The binder, an antibody Fv, covers a surface of strands edged by loops and helices on a bacterial DUF2442 domain-containing protein. Charged and hydrophobic side chains lie close together there.

Target sequence: MYWDVVEARVVDHLEFMVTFADGLTGRVRMLPSHLRGVFEKLQEPAVFSQLSVVDGFVSWPGELDLAPDAMYDEIKQNGVWVLS

Starting design: VH: EVQLVQSGAEVKKPGESLKISCKGSGYTFTEHTIGWVRQMPGKGLEWMGMIVPVVDKPYYSEKFKVQVTISADKSISTAYLQWSSLKASDTAMYYCARRLEPGTSGFAYWGQGTLVTVSS VL: DIVMTQTPLSLSVTPGQPASISCRSSQSLLESNGNNDLHWYLQKPGQSPQLLIYEASNRLSGVPDRFSGSGSGTDFTLKISRVEAEDVGVYYCMQDLQISPTFGQGTKVEIK

Folding the sequences together gives this model.
């Protein structure tokens, strides 16, 4: 799918850049207020820095995933997706 | 308290190499990106790039990506800005800076600056 | 790159009078969560820049309440309600929406 993530890289704690299959690039910024429940462990930089791309989506160990279609839509519209 | 302490002023000739440093203290160095900002004499501020110490990855603004090398040594909590061959146009003040908090923006912590003078 | 344009580039103020500095971006800095990625700095003579206002309107702890920021989208304003001698220097706006932040040209504030 054109909204498949092909690359993701950390640019600060709780912040990363993504590139999609169609070449769209943008920034994702995760506010601490988003880090509840299963995402709580991402507050640790060592855990956050383990982000990777799995089957077209951003993932962390423990099957913590972000939906690429929602990410794509926000980045296409705004250049950045802030999760609060 | 968070502090960024930079290496001292440098006077160099064109063609010489240089590596300047920025030592962070009062926080966990690997948890925060360090950015580099140039200020040419009498001019404004320009963001050059940054280092993400936990993954040892630099990122550069398009203008600077072939002009300098940004790196870090996390064992001594230090970021570096490096030239292989200085030009007179590299004469400037160079600052390192750190953002206020994760997930927000704004450079709240600044080094004292390193003046680099390149003249023949 | 997002271009940041400040006006005026220079401002001469009698102590106690207000001052106002405008910053305009070439594209919107408004995020979907309602925040604007626009920050204000003061560089006093011979000093490093210091953060005054982050995310358009939030004063950093320790910044006097005579400083206020406002605006959204592409148009932003820094106001100093009563300029004091310690407020002299160059004021910069900066966008941090994209991975490569960009600064305005600076506004020099002097006491006359």
């Amino acid at each position: 799918m054109y909204w498949d993530v092909v690359e993701a890289r950390v640019v600060d704690h709780l912040e990363f850049m993504v590139t999609f299959a169609d070449g769209l690039t943008g920034r994702v910024r995760m506010l601490p207020s988003h880090l509840r429940g299963v995402f709580e462990k991402l507050q640790e930089p060592a855990v956050f820095s383990q982000l990777s791309v799995v089957d077209g989506f951003v993932s962390w160990p423990g099957e913590l995933d972000l939906a690429p279609d929602a990410m794509y839509d926000e980045i296409k519209q705004n250049g950045v997706w802030v999760l609060s | 308290e968070v502090q960024l302490v930079q290496s001292g002023a440098e006077v160099k000739k064109p063609g010489e190499s240089l590596k300047i440093s920025c030592k962070g203290s009062g926080y966990t160095f690997t948890e925060h990106t360090i950015g580099w900002v140039r200020q040419m004499p009498g001019k404004g501020l320009e963001w050059m790039g940054m280092i993400v110490p936990v993954v040892d990855k630099p990122y550069y603004s398009e203008k600077f990506k072939v002009q300098v090398t940004i790196s870090a040594d996390k064992s001594i909590s230090t970021a570096y800005l490096q030239w292989s061959s200085l030009k007179a146009s590299d004469t400037a003040m160079y600052y390192c800076a750190r953002r206020l908090e994760p997930g927000t923006s704004g450079f709240a912590y600044w080094g004292q600056g390193t003046l680099v003078t390149v003249s023949s | 790159d997002i271009v940041m344009t400040q006006t005026p580039l220079s401002l001469s103020v009698t102590p106690g009078q207000p001052a106002s500095i405008s910053c305009r971006s070439s594209q919107s800095l408004l995020e979907s969560n309602g925040n604007n990625d626009l920050h204000w700095y003061l560089q006093k003579p011979g000093q490093s820049p210091q953060l005054l206002i982050y995310e358009a309107s939030n004063r950093l702890s320790g910044v006097p309440d005579r400083f206020s920021g406002s605006g959204s989208g592409t148009d932003f304003t820094l106001k100093i309600s009563r300029v004091e001698a310690e407020d002299v220097g160059v004021y910069y706006c900066m966008q941090d929406l994209q991975i490569s932040p960009t600064f305005g040209q600076g506004t020099k504030v002097e006491i006359k």

All structures and effects described here come from computation, with nothing measured in an experiment. Binder residues are marked VH or VL and numbered sequentially along each chain; unmarked residues belong to the target. Each variant is built on, and compared with, the best design so far, called the reference.

Q: What does VL D96Y in CDR-L3 do? The starting design has no reliable placement on the target, so the aspartate's contacts are unknown.

A: Computed binding goes up, and this variant becomes the reference. The tyrosine lies against R27, and its backbone hydrogen-bonds to R29. Its ring probably offers the arginine a broad surface that aspartate lacks.

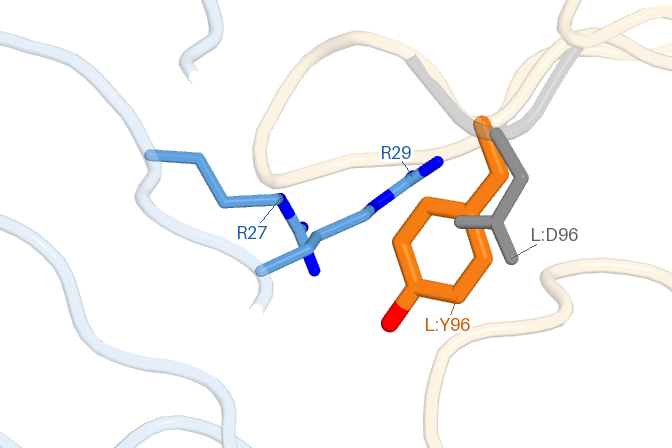
VL D96Y beside R27 and R29, with the old side chain gray, the new one orange and target residues blue. Only one of the repeated predictions is pictured each time, with dashes for its possible hydrogen bonds; only those that persist from model to model count as bonds in the text.

Q: VL L30 in CDR-L1 only grazes N78. How does VL L30Y fare?

A: Predicted binding is about the same, and the reference stays. Tyrosine also just brushes N78, apparently adding little.

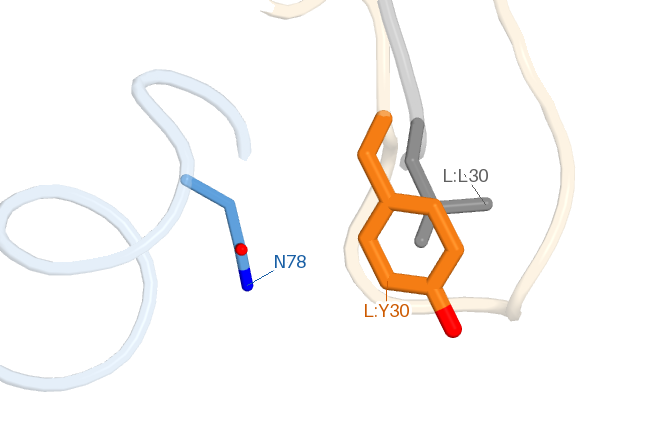
VL L30Y near N78.

Q: What happens with VH V55Y, VL S32W, VL Y96Q and VL I99Y together? VH V55 lightly touches V10 and S49, VL S32 hydrogen-bonds to the V82 backbone, and VL Y96 engages R27 and R29. VL I99 rests on M17, with a backbone hydrogen bond to R27.

A: The set is predicted to destabilize the complex severely and is dropped. No dependable pose remains. Three bulky rings may crowd the interface, but their effects cannot be separated from the loss of VL Y96.

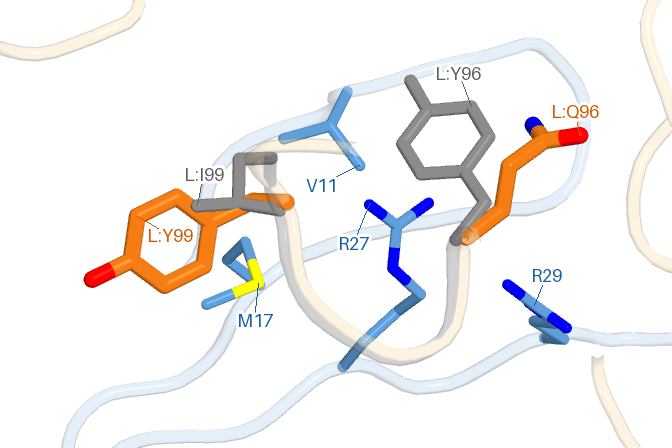
VL I99Y and VL Y96Q overlaid on the reference pose, with V11, M17, R27 and R29.

Q: VL L97 in CDR-L3 sits against V80. What follows from VL L97Y?

A: The mutation is expected to hurt, so leucine stays. The variant cannot be placed reliably, leaving no contacts to explain why tyrosine does poorly in this background.

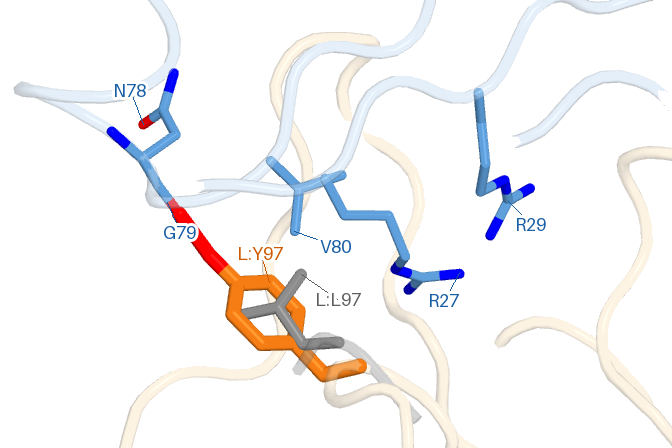
VL L97Y with R27, R29, N78, G79 and V80.

Q: How do VH T30F, VH Y59F and VH P102L act together? VH T30 has no stable contact, VH Y59 lies on R9 and V11 and hydrogen-bonds to the V10 backbone, and VH P102 meets H13 and L14.

A: Computed binding holds level, and none is kept. VH F30 reaches P45, VH F59 retains the packing without the hydrogen bond, and VH L102 touches only H13. Gains and losses may cancel.

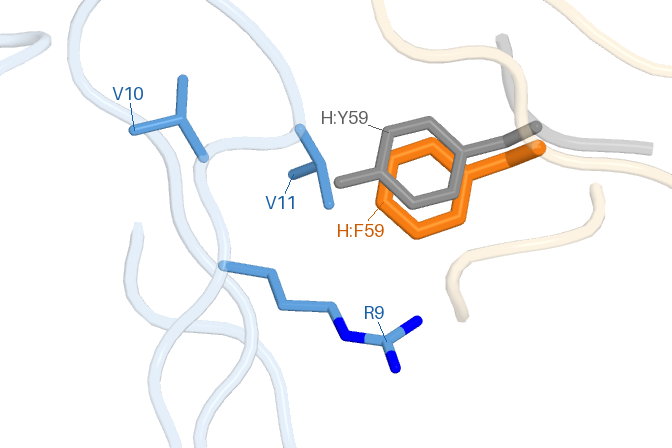
VH Y59F with R9, V10 and V11.

Q: VH E31 in CDR-H1 leans on P45. Does VH E31D matter?

A: The model sees little difference, so the reference stands. Aspartate preserves the charge and the P45 contact, which may explain the tie. Elsewhere, VL Y96 and VL L97 gain backbone hydrogen bonds to R27, while VL N33 leaves V82.

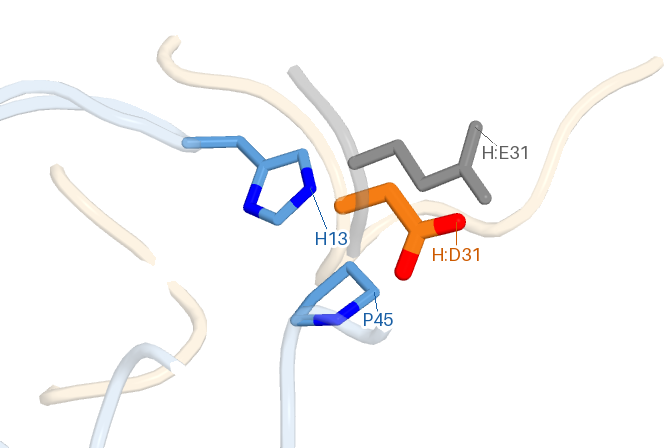
VH E31D near H13 and P45.

Q: VH T33 in CDR-H1 hydrogen-bonds to the V11 backbone and nestles against D12, bonding to it through both side chain and backbone. What does VH T33H do?

A: Computed binding falls sharply, and threonine stays. With no credible pose left, a likely reading is that the ring is too large for this close fit.

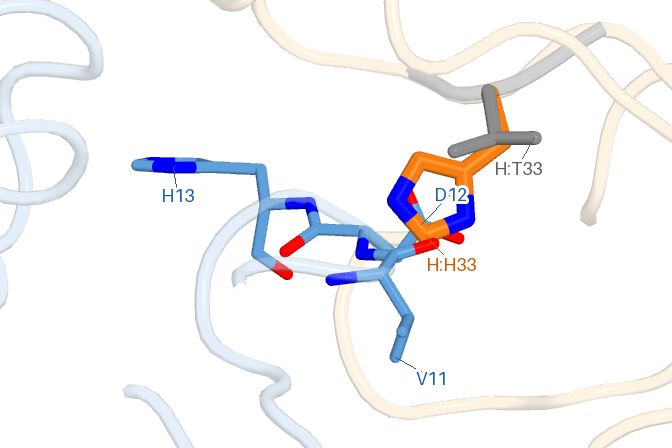
VH T33H overlaid on the reference pose, with V11, D12 and H13.

Q: What if VH E31I replaces the glutamate that contacts P45?

A: By the model, this variant is less likely to bind, and it is set aside. Its placement is uncertain; a branched hydrophobic side chain may suit this loop position poorly.

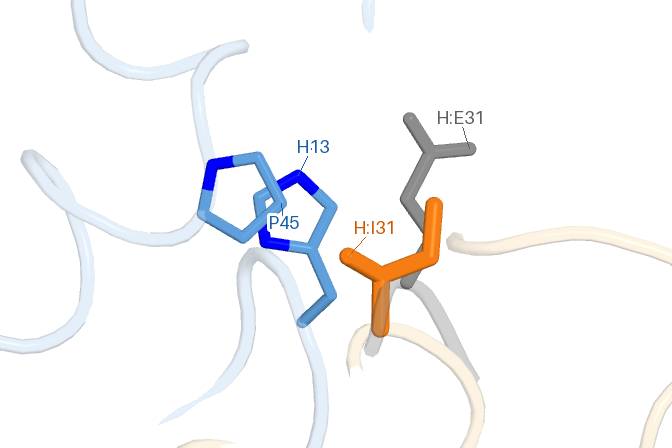
VH E31I near H13 and P45.

Q: What comes of combining VH E31D, VH T33D and VL Y96D? The old residues contact, in turn, P45, the V11–D12 segment, and R27 and R29.

A: The combination is expected to hurt badly and is discarded. No convincing pose emerges. VH D33 may repel D12, and the tyrosine that helped at VL 96 is gone.

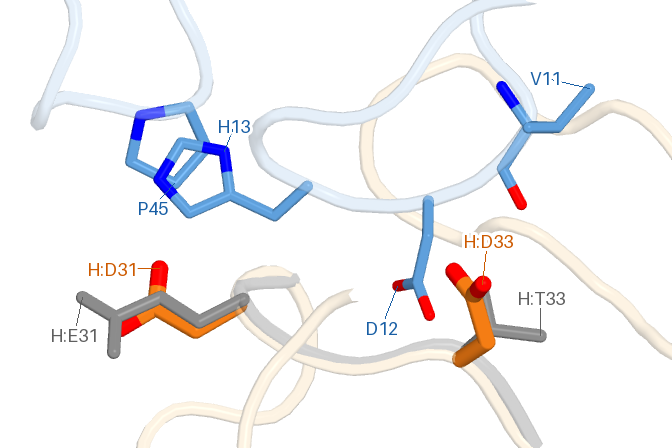
VH T33D and VH E31D overlaid on the reference pose, with V11, D12, H13 and P45.

Q: How about VH E31R, VH V54A and VL E31V? VH E31 touches P45, VH V54 touches S49, and VL E31 forms a salt bridge with R29 while lying across V80 and V82.

A: Computed binding drops steeply, leaving the reference unchanged. The variant has no trustworthy pose, and no single mutation can be blamed.

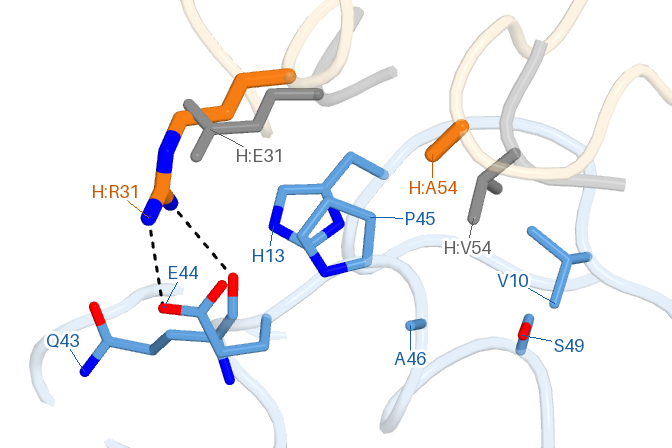
VH E31R and VH V54A with target residues including V10, H13, P45 and S49.

Q: What do VH E31D, VH T33A and VH K57D do jointly? VH E31 meets P45, VH T33 hydrogen-bonds to V11 and D12, and VH K57 in CDR-H2 has no lasting partner.

A: They are predicted to stabilize the complex, and all three enter the reference. VH D57 forms a salt bridge with R9, a plausible source of the gain, though it is not tested alone. VH D31 still meets P45. VH A33 keeps the packing and backbone bond to D12, suggesting that a compact fit matters more than threonine's hydroxyl. VL Y96 gains a backbone bond to R27, while VH Y59 loses touch with V11.

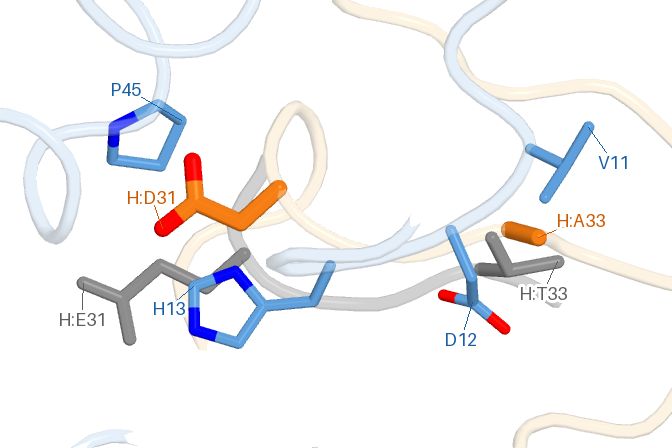
VH T33A and VH E31D with V11, D12, H13 and P45.

Q: What is the effect of VH R99G, VH P102G and VH S105L in CDR-H3, plus VL D37A? VH R99 forms salt bridges with D12 and E15 but sits near the like charges of R27 and R29. VH P102 rests on H13 and L14, while R29 takes a hydrogen bond from VH S105 and a salt bridge from VL D37.

A: Computed binding goes down, and none is retained. VH G99 and VL A37 make no persistent contact, VH G102 skims P32, and VH L105 only brushes D12, E15 and R29. The lost charge pairs and packing probably outweigh any relief from repulsion.

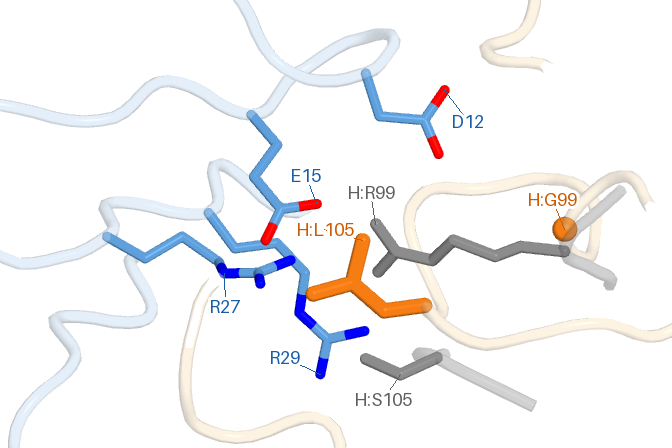
VH R99G and VH S105L with D12, E15, R27 and R29.

Q: VH P58 in CDR-H2 makes glancing contact with R9. What does VH P58Y change?

A: This variant is more likely to bind, by the model, and becomes the reference. Tyrosine also scarcely reaches R9, but neighboring VH Y59 regains V11. The benefit may be indirect, with the backbone freer to adjust without proline.

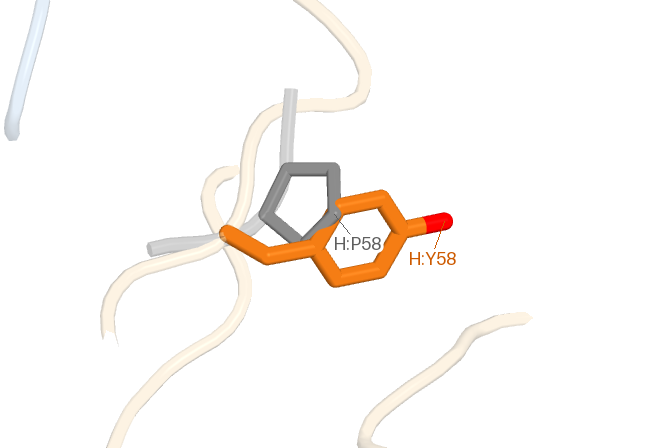
VH P58Y, with no target residue close enough to draw.

Q: How does a variant with VH D31G, VL L30Y, VL E31V and VL L97Y compare? VH D31 contacts P45, VL L30 grazes N78, VL E31 pairs with R29 and touches V82, and VL L97 lies on V80.

A: These mutations are expected to help, and all four are carried forward. VL Y97 spreads over N78, G79 and V80, hydrogen-bonding to the backbones of the first two and, through its own backbone, to R27. VL V31 covers V80 and V82, while VH G31 and VL Y30 make only faint contacts. New backbone bonds link VH Y58 to R9 and VL S32 to V80. VH R99 parts from E15 and the repelling R29, and VH S105 loses its bond to R29.

Since VL L97Y alone lowers computed binding in an earlier reference, context appears to matter. Perhaps the smaller, hydrophobic VL V31 lets the ring settle by V80, but no variant isolates this pair.

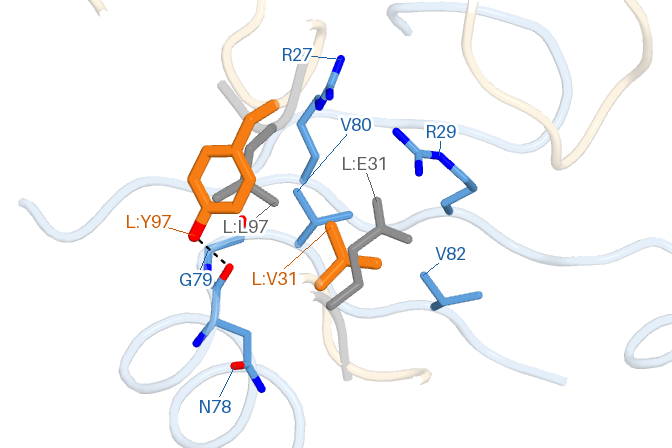
VL L97Y and VL E31V with R27, R29, N78, G79, V80 and V82.

Q: VH Y59 lies over R9 and V11 and hydrogen-bonds to the V10 backbone. What results from VH Y59N?

A: It is predicted to destabilize the complex, so tyrosine stays. Asparagine hydrogen-bonds to R9 but gives up the packing and the V10 bond, although VL Y96 gains packing against R27. Because phenylalanine is tolerated here in a combined variant, the ring probably matters more than the hydroxyl.

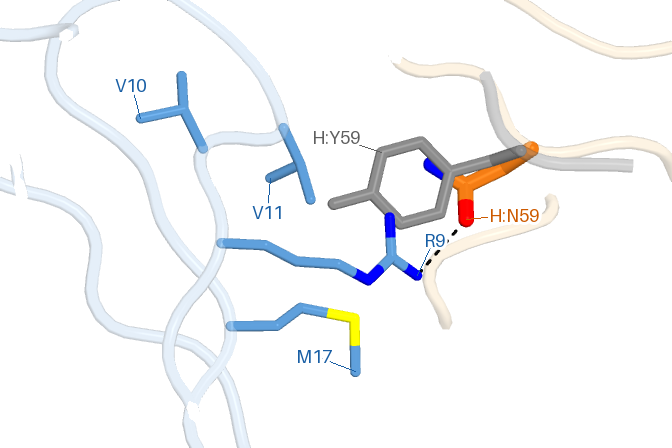
VH Y59N with R9, V10, V11 and M17.

The best design overall carries VH E31G, T33A, K57D and P58Y, with VL L30Y, E31V, D96Y and L97Y. Its computed binding is far better than that of the start, and its modelled interface is moderately confident.

Final design: VH: EVQLVQSGAEVKKPGESLKISCKGSGYTFTGHAIGWVRQMPGKGLEWMGMIVPVVDDYYYSEKFKVQVTISADKSISTAYLQWSSLKASDTAMYYCARRLEPGTSGFAYWGQGTLVTVSS VL: DIVMTQTPLSLSVTPGQPASISCRSSQSLYVSNGNNDLHWYLQKPGQSPQLLIYEASNRLSGVPDRFSGSGSGTDFTLKISRVEAEDVGVYYCMQYYQISPTFGQGTKVEIK

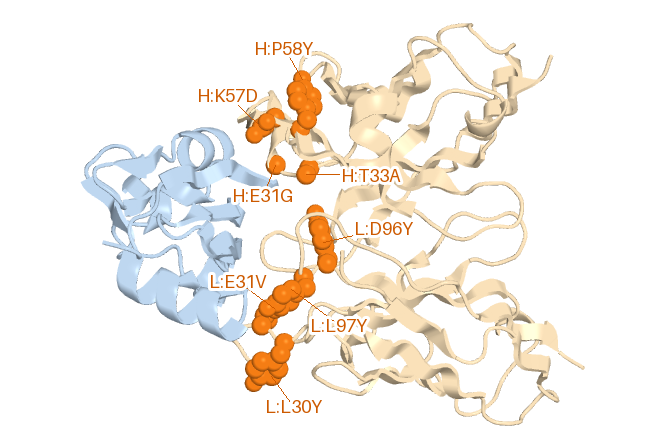
The final complex, with the target pale blue, the binder pale orange and side chains that differ from the start as orange spheres.

Along R9 to V11, the predictions favor an acid at VH 57 facing R9, an aromatic ring at VH 59, and hydrophobic support from VH M50, VH V52, VH V55 and VL I99. Around D12 to L14, they favor a small, neutral residue at VH 33, a positive charge at VH 99 and packing from VH P102. R27 and R29 are best met by an acid at VL 37 and tyrosine at VL 96. The N78 to V82 stretch suits valine at VL 31 together with tyrosine at VL 97, while VL S32 bonds to the target's backbone.

The predictions argue against bulk or negative charge at VH 33, isoleucine at VH 31, removing the VH 59 ring, stripping the charged partners of D12 and R29, and loading several existing contacts with large aromatics at once.